User: I have a nanobody modelled against TsaE, the tRNA threonylcarbamoyladenosine biosynthesis protein from Sulfurihydrogenibium, in a sequence that may be one domain of it.
Target: MGRIIIKNLEELDKLTKEIAKNLKGNEIILLEGDLGAGKTTFTKYLLKNLGVDEDVTSPTFTVMNQYESPNFDIYHIDMYRVNDIDISDLIGNGLIIIEWPKIEIRCDDCKVIKIKIEPLEDDSRIFEINQ
Starting nanobody: EVQLQASGGGLVQAGGSLRLSCAASRSASGILEMGWYRQAPGKQRELVASISLLGIKKYPDSVKGRFAISRDNAENTVYLQMNSLKPEDTAVYYCNTETVSSLEFWGQGTQVTVSS

The predicted pose of the binder on its target:
Amino acid sequence: MGRIIIKNLEELDKLTKEIAKNLKGNEIILLEGDLGAGKTTFTKYLLKNLGVDEDVTSPTFTVMNQYESPNFDIYHIDMYRVNDIDISDLIGNGLIIIEWPKIEIRCDDCKVIKIKIEPLEDDSRIFEINQ
Amino acid sequence: EVQLQASGGGLVQAGGSLRLSCAASRSASGILEMGWYRQAPGKQRELVASISLLGIKKYPDSVKGRFAISRDNAENTVYLQMNSLKPEDTAVYYCNTETVSSLEFWGQGTQVTVSS
Repeated sequence: MGRIIIKNLEELDKLTKEIAKNLKGNEIILLEGDLGAGKTTFTKYLLKNLGVDEDVTSPTFTVMNQYESPNFDIYHIDMYRVNDIDISDLIGNGLIIIEWPKIEIRCDDCKVIKIKIEPLEDDSRIFEINQ
Repeated sequence: EVQLQASGGGLVQAGGSLRLSCAASRSASGILEMGWYRQAPGKQRELVASISLLGIKKYPDSVKGRFAISRDNAENTVYLQMNSLKPEDTAVYYCNTETVSSLEFWGQGTQVTVSS
């Protein structure tokens, strides 16, 4: 699996472009990292590179925000304030991005991508990407 | 600065196999894509295989089904398994990397010679 150091937003843009071009709209992305690690910033850049035209905001209070891209729907979920959420109707019907995942995801015909973001002493981040 | 060390070339008869390897320096941390290119005398350098950080592989039709690329991210190493070799595969093979900073680095090249 992939481990890469991202030093600035330009490099984040390049990483998220690479991820975006390989998404088909049936994946579940689990974003792990402490508060301030960059989960929402990663999501903003990824959605921009998927063609989302609207402002991407944190769903910490709404629990879920929905976006349209040219190719598929996108569901951005934040489980910081909740311990459970029913996403069974969403699986296979769009890209699902979960910050602070607290549930175990099992599905027979979808792809789960785990992304762990770890800050370094400078402004850099380590991204660990497992599929 | 990424330094690339390629190995595994040589002389082989048609129908044979070779495995190339290319290790990137251990300090390299921003490698997004690794790949192999080849250049025969008098020809332009052409892509042979590439593999992304996510494991997405690309091959031109000329080698598809015969060559297989793989990547060991823990060792920053890329491999090219070349099977069913033909005289037309004779070339210098170069490994390369592209970083998240959009910089490319190239290895020295290793000669592959396929005799009929």
How does the binder sit?

Expert: Numbering each chain sequentially, it lies across a target strand (G2 to I6) and a neighboring helix (E11 to N22). In CDR1, S29 pairs backbone to backbone with target I5, and L32 packs on K14. In CDR2, L53 covers G2 and I4, while L54 packs on I19 and I129 and its backbone hydrogen-bonds to Q131. K58 sits near K21, an unfavorable pairing of like charges. In CDR3, E98 forms a salt bridge with K14, V100 packs on I4, I6 and E11, S101 hydrogen-bonds to E11, and S102 to K14. Framework N73 hydrogen-bonds to the backbone of M1. These structures are computed models, and every verdict on binding is likewise a prediction drawn from a modelled interface score, not a measurement. I'll call the best design so far the template.

User: Start with L53A. What does trimming that CDR2 side chain do?

Expert: L53 packs on target G2 and I4. The mutant is predicted to diminish binding, so the template stays. The model finds no trustworthy placement for A53, so there are no new contacts to read. Alanine probably offers too little nonpolar surface here.

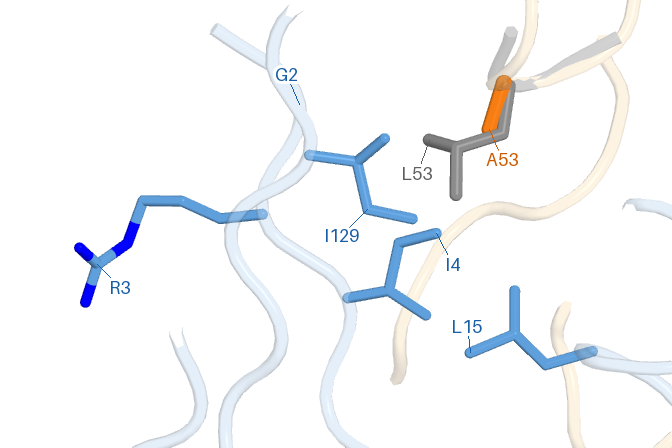
L53A in CDR2, with the old side chain gray, the new one orange, and target residues G2, R3, I4, L15 and I129 blue. Dashes in these pictures mark polar contacts in a single prediction; some don't hold up in repeat predictions, and the text doesn't count them.

User: Now G30R, in CDR1. Glycine has no side chain to lose, but arginine is big and charged.

Expert: G30 only grazes target I4 and I5. The mutation is predicted to boost binding greatly, and G30R joins the template. R30 forms a salt bridge with E11, hydrogen-bonds to the backbone of I5 and packs on K7, despite the like charge there. Nearby, S52 gains a hydrogen bond to E18, while S101 loses its bond to E11. The likely gain is a positive charge meeting acidic E11.

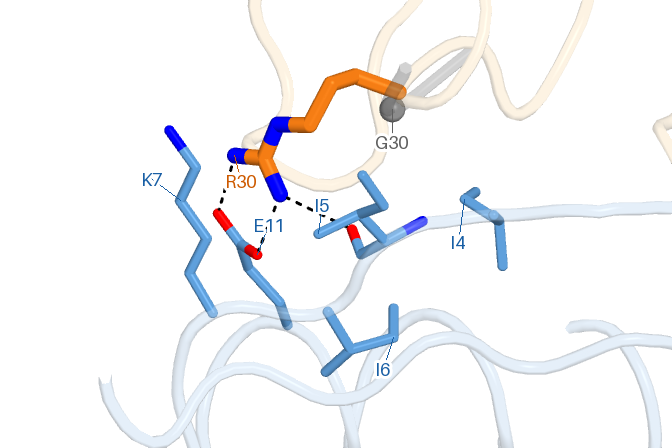
G30R beside target residues I4, I5, I6, K7 and E11.

User: On that template, what about L32F, one nonpolar side chain for another?

Expert: L32, also in CDR1, now packs on target I4, K14 and E18. By the score the mutant is superior, so F32 is carried forward. F32 keeps those contacts and adds L15; I56 also gains packing on K21, though L54 loses its backbone hydrogen bond to Q131. The larger aromatic ring plausibly covers more of the helix.

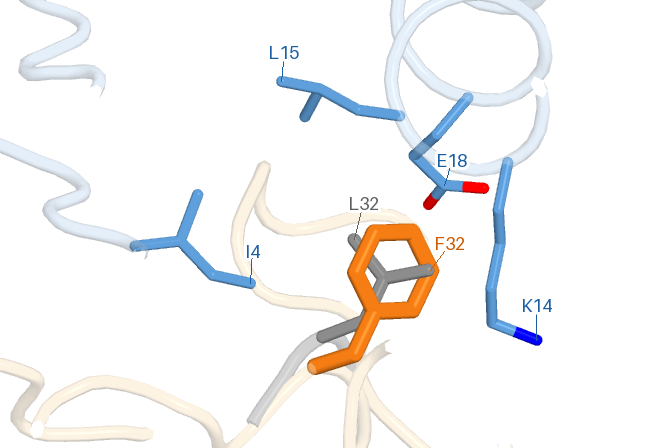
L32F against target residues I4, K14, L15 and E18.

User: And I56Y, in CDR2?

Expert: I56 packs on target E18, K21 and N22. This one leaves predicted binding about level, and the template keeps I56. Y56 still packs on E18 and N22 but drops K21. L54 regains its backbone bond to Q131, while S52 loses packing on E18. Those small gains and losses may simply offset each other.

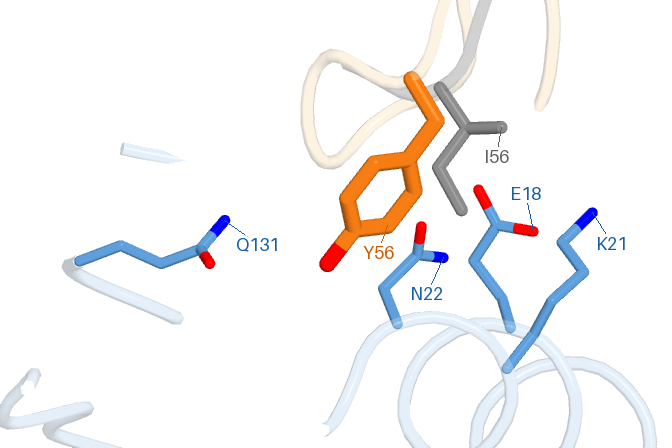
I56Y near target residues E18, K21, N22 and Q131.

User: Back to position 32: F32N swaps the ring for a small polar group.

Expert: The ring it removes packs on target I4, K14, L15 and E18. Predicted binding diminishes sharply, and the mutant is dropped. The model no longer places N32 with confidence, so its contacts can't be read. A polar amide is probably a poor substitute for a nonpolar ring on this patch.

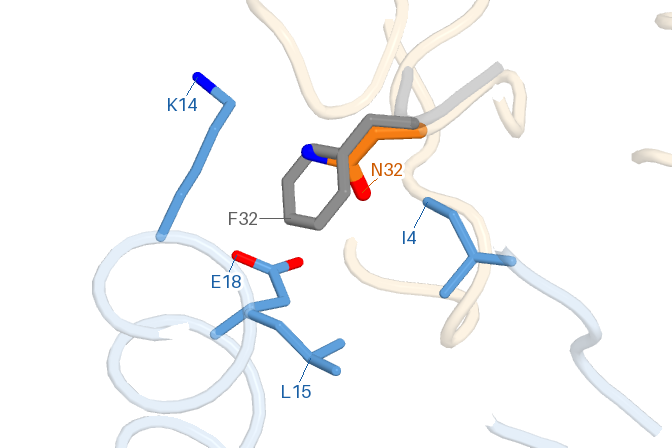
F32N laid onto the earlier design's pose, with target residues I4, K14, L15 and E18.

User: Then F32Y should be gentler, since it keeps the ring and adds only a hydroxyl?

Expert: It is the same starting point, F32 on I4, K14, L15 and E18. Yet the mutant is far inferior by the score, and F32 stays. Y32 still packs on I4, K14 and E18 and even hydrogen-bonds to E18, but contact with L15 goes, as do S52's packing on E18 and I56's on K21. The added hydroxyl may be costly in a mostly nonpolar spot, though the contacts alone don't explain so large a drop.

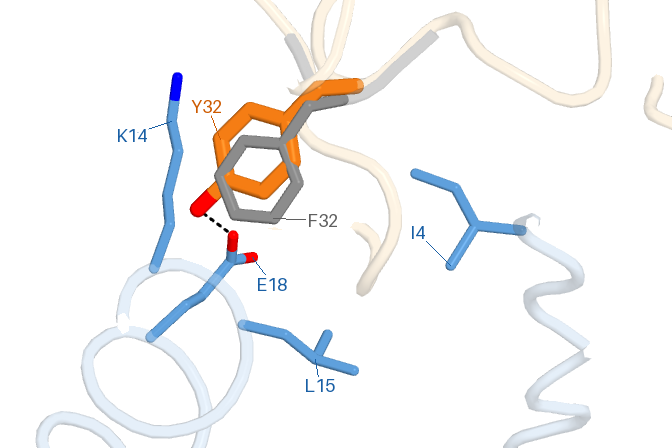
F32Y with target residues I4, K14, L15 and E18.

User: Next, a triple mutant: I56R in CDR2 with T99L and L103E in CDR3.

Expert: I56 packs on target E18, K21 and N22; T99 only brushes K14, and L103 has no lasting contact with the target. Together the three are predicted to boost binding, and all enter the template. R56 forms a salt bridge with E18 and packs on K21, despite the like charge. L99 still only brushes K14, and E103 touches nothing steadily. Opposite charges at R56 and E18 may help, but this mutant can't say which mutation earns the gain.

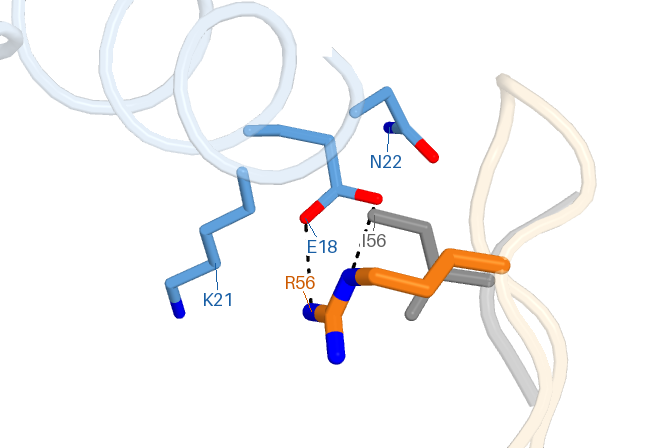
I56R from the triple mutant, facing target residues E18, K21 and N22.

User: Another triple: I31T and F32S in CDR1, L53F in CDR2.

Expert: I31 barely meets target I4, F32 packs on I4, K14, L15 and E18, and L53 on G2 and I4. This mutant is heavily inferior by the score, so the template is unchanged. T31 does no more than I31 did. S32 merely grazes I4 and K14, while F53 shifts to I4, L15 and I129. Losing the ring at 32 is a plausible cause, though the three effects aren't separated.

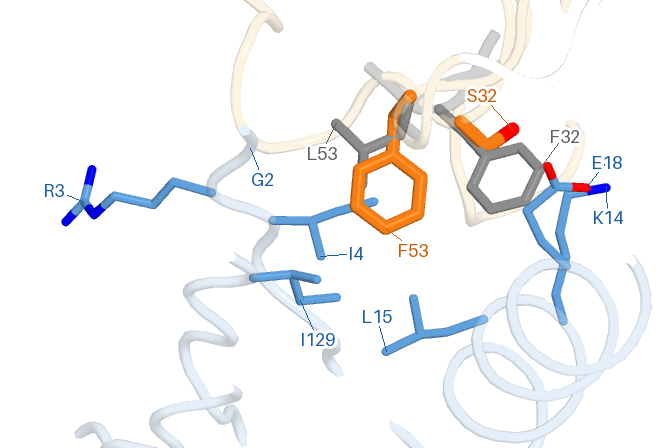
L53F and F32S, with target residues G2, R3, I4, K14, L15, E18 and I129.

User: How about S29L, S52T and L53I together?

Expert: S29 hydrogen-bonds to target R3 and pairs with I5 through the backbone, S52 hydrogen-bonds to E18, and L53 packs on G2 and I4. The score barely separates this mutant from the template, which stays. L29 packs on R3 and I5 and keeps the backbone pairing, T52 keeps the bond to E18, and I53 holds G2 and I4. F32 loses L15. Each replacement largely preserves the local chemistry, which fits the flat result.

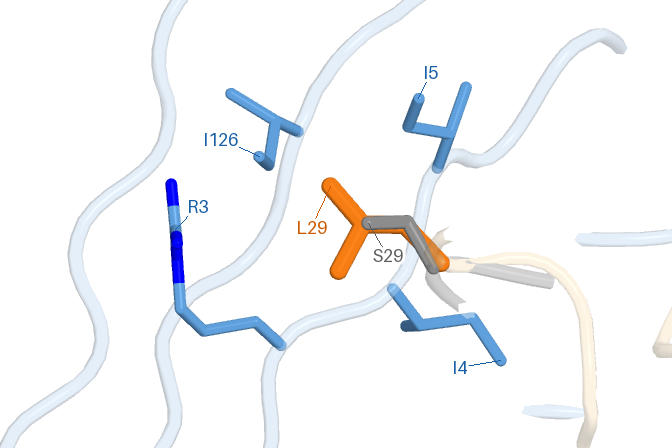
S29L, from the triple mutant, near target residues R3, I4, I5 and I126.

User: And a CDR2 triple, S52P, L53T and L54H?

Expert: S52 bonds to target E18; L53 packs on G2 and I4; L54 packs on E18, I19 and I129, with a backbone bond to Q131. Binding is predicted to fall a long way, and the template holds. None of the three new residues gets a dependable position in the model. Proline can't supply serine's hydroxyl, and threonine and histidine are more polar than leucine, but the blame can't be divided.

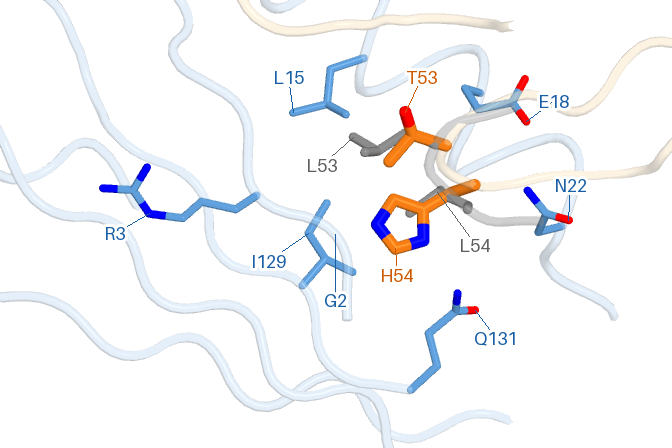
L54H and L53T laid onto the earlier design's pose, with target residues G2, R3, L15, E18, N22, I129 and Q131.

User: What if S29L and L53I come with R30S instead?

Expert: R30 holds the salt bridge to target E11, the bond to the I5 backbone and the packing on K7; S29 and L53 sit as before. The mutant is inferior by the score, and the template is kept. S30 retains only the bond to the I5 backbone, while L29 and I53 stay on I5 and on G2 and I4. Since S29L and L53I were tolerated alongside S52T, the lost charge at 30 is the likelier culprit, though not an isolated one.

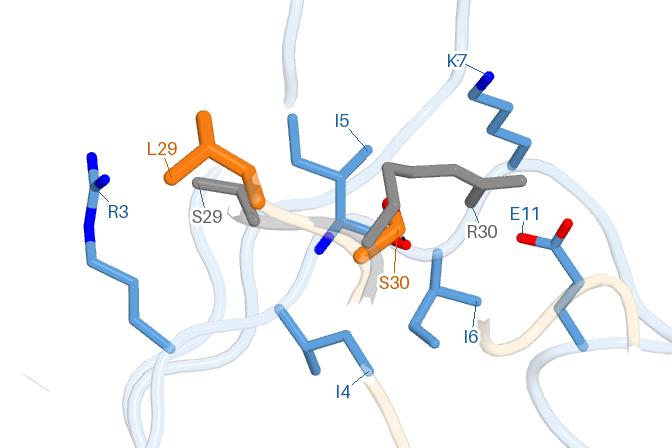
R30S and S29L, with target residues R3, I4, I5, I6, K7 and E11.

User: L53V alone, then?

Expert: L53 packs on target G2 and I4. Predicted binding is essentially unchanged, so L53 stays. V53 keeps I4 but gives up G2, and F32 loses L15. A branched nonpolar side chain seems to be enough here.

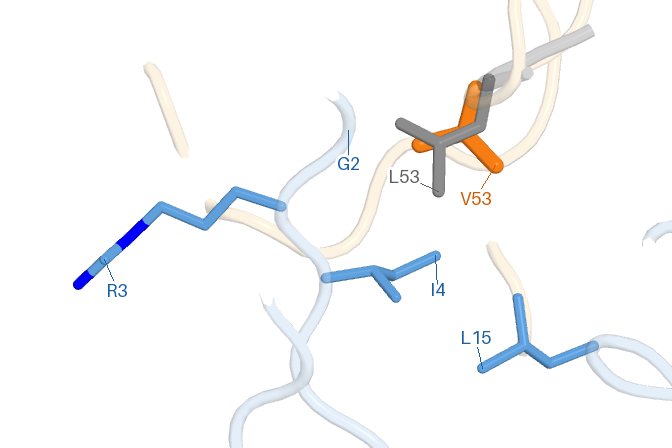
L53V by target residues G2, R3, I4 and L15.

User: Does valine also serve at 32, as F32V?

Expert: F32 packs on target I4, K14, L15 and E18. Here the mutation is predicted to diminish binding, and F32 remains. V32 keeps only E18; L54 picks up N22 and E98 packs on K14, without making up the difference. Valine is nonpolar but probably too small to span this patch.

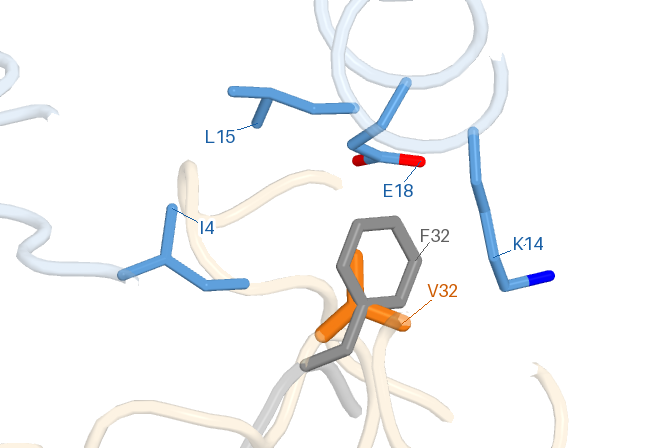
F32V with target residues I4, K14, L15 and E18.

User: S29G strips a side chain entirely. Does that matter?

Expert: S29 hydrogen-bonds to target R3, packs on I5 and pairs with I5's backbone. The mutant scores about even with the template, which stays. G29 keeps only the backbone pairing, so the serine side chain probably contributes little.

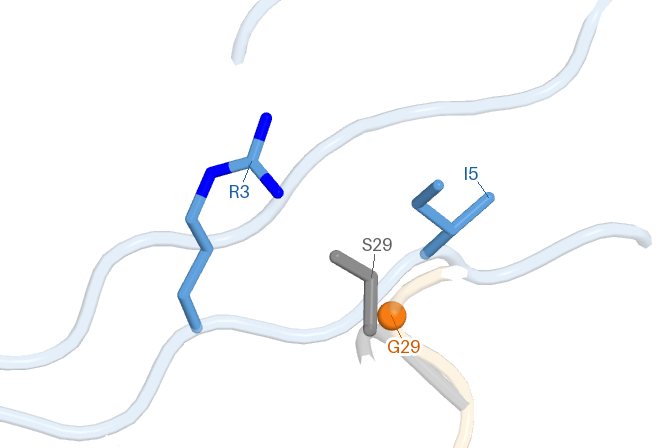
S29G next to target residues R3 and I5.

User: And R56T, which removes the charge?

Expert: R56 forms the salt bridge with target E18 and packs on K21, with like charges close by. Predicted binding neither rises nor falls appreciably, and R56 is retained. T56 hydrogen-bonds to E18 and N22 instead. Polar contacts may stand in for the salt bridge, so arginine's charge doesn't look essential.

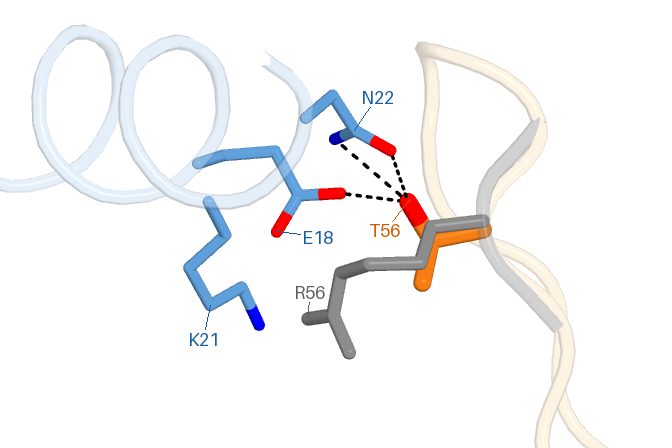
R56T facing target residues E18, K21 and N22.

User: Which design ends up best?

Expert: The template carrying G30R, L32F, I56R, T99L and L103E, predicted to be far superior to the start.
Final nanobody: EVQLQASGGGLVQAGGSLRLSCAASRSASRIFEMGWYRQAPGKQRELVASISLLGRKKYPDSVKGRFAISRDNAENTVYLQMNSLKPEDTAVYYCNTELVSSEEFWGQGTQVTVSS

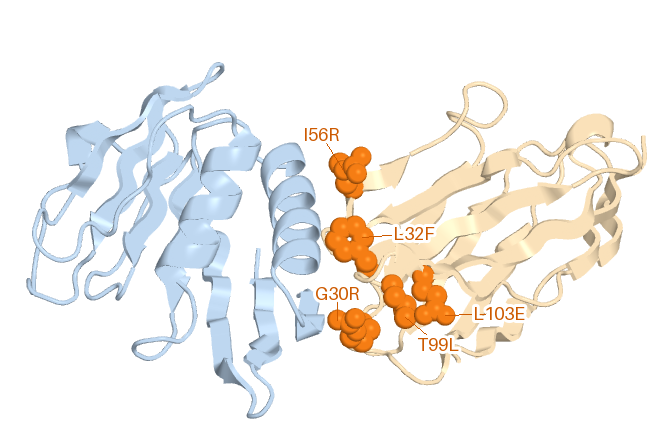
The whole final complex, target pale blue and binder pale orange, with the side chains that differ from the start as orange spheres.

User: So what does this target want from a binder?

Expert: The predictions favor a nonpolar core flanked by well-placed charge. Position 32 is the most demanding: phenylalanine suits I4, K14, L15 and E18 best, leucine and valine do less well, and asparagine or tyrosine should be avoided. At 53, leucine or valine serves and isoleucine looks tolerable, but alanine is too small; threonine and phenylalanine appeared only in losing combinations, so they remain doubtful. At 30, arginine is favored for reaching E11, and serine looks weaker, though it was never tested alone.

Other positions are more forgiving. Position 29 seems to need little beyond its backbone pairing with I5, and 56 accepts arginine or threonine alike. Serine at 52 bonds to E18, and threonine appears able to do the same. L54's packing on I19 and I129 is worth keeping, since histidine there was seen only in a failing trio. E98, V100 and S102 were never varied, but their contacts with K14 and the I4 to I6 strand argue for leaving them alone. The benefit of T99L and L103E stays unresolved.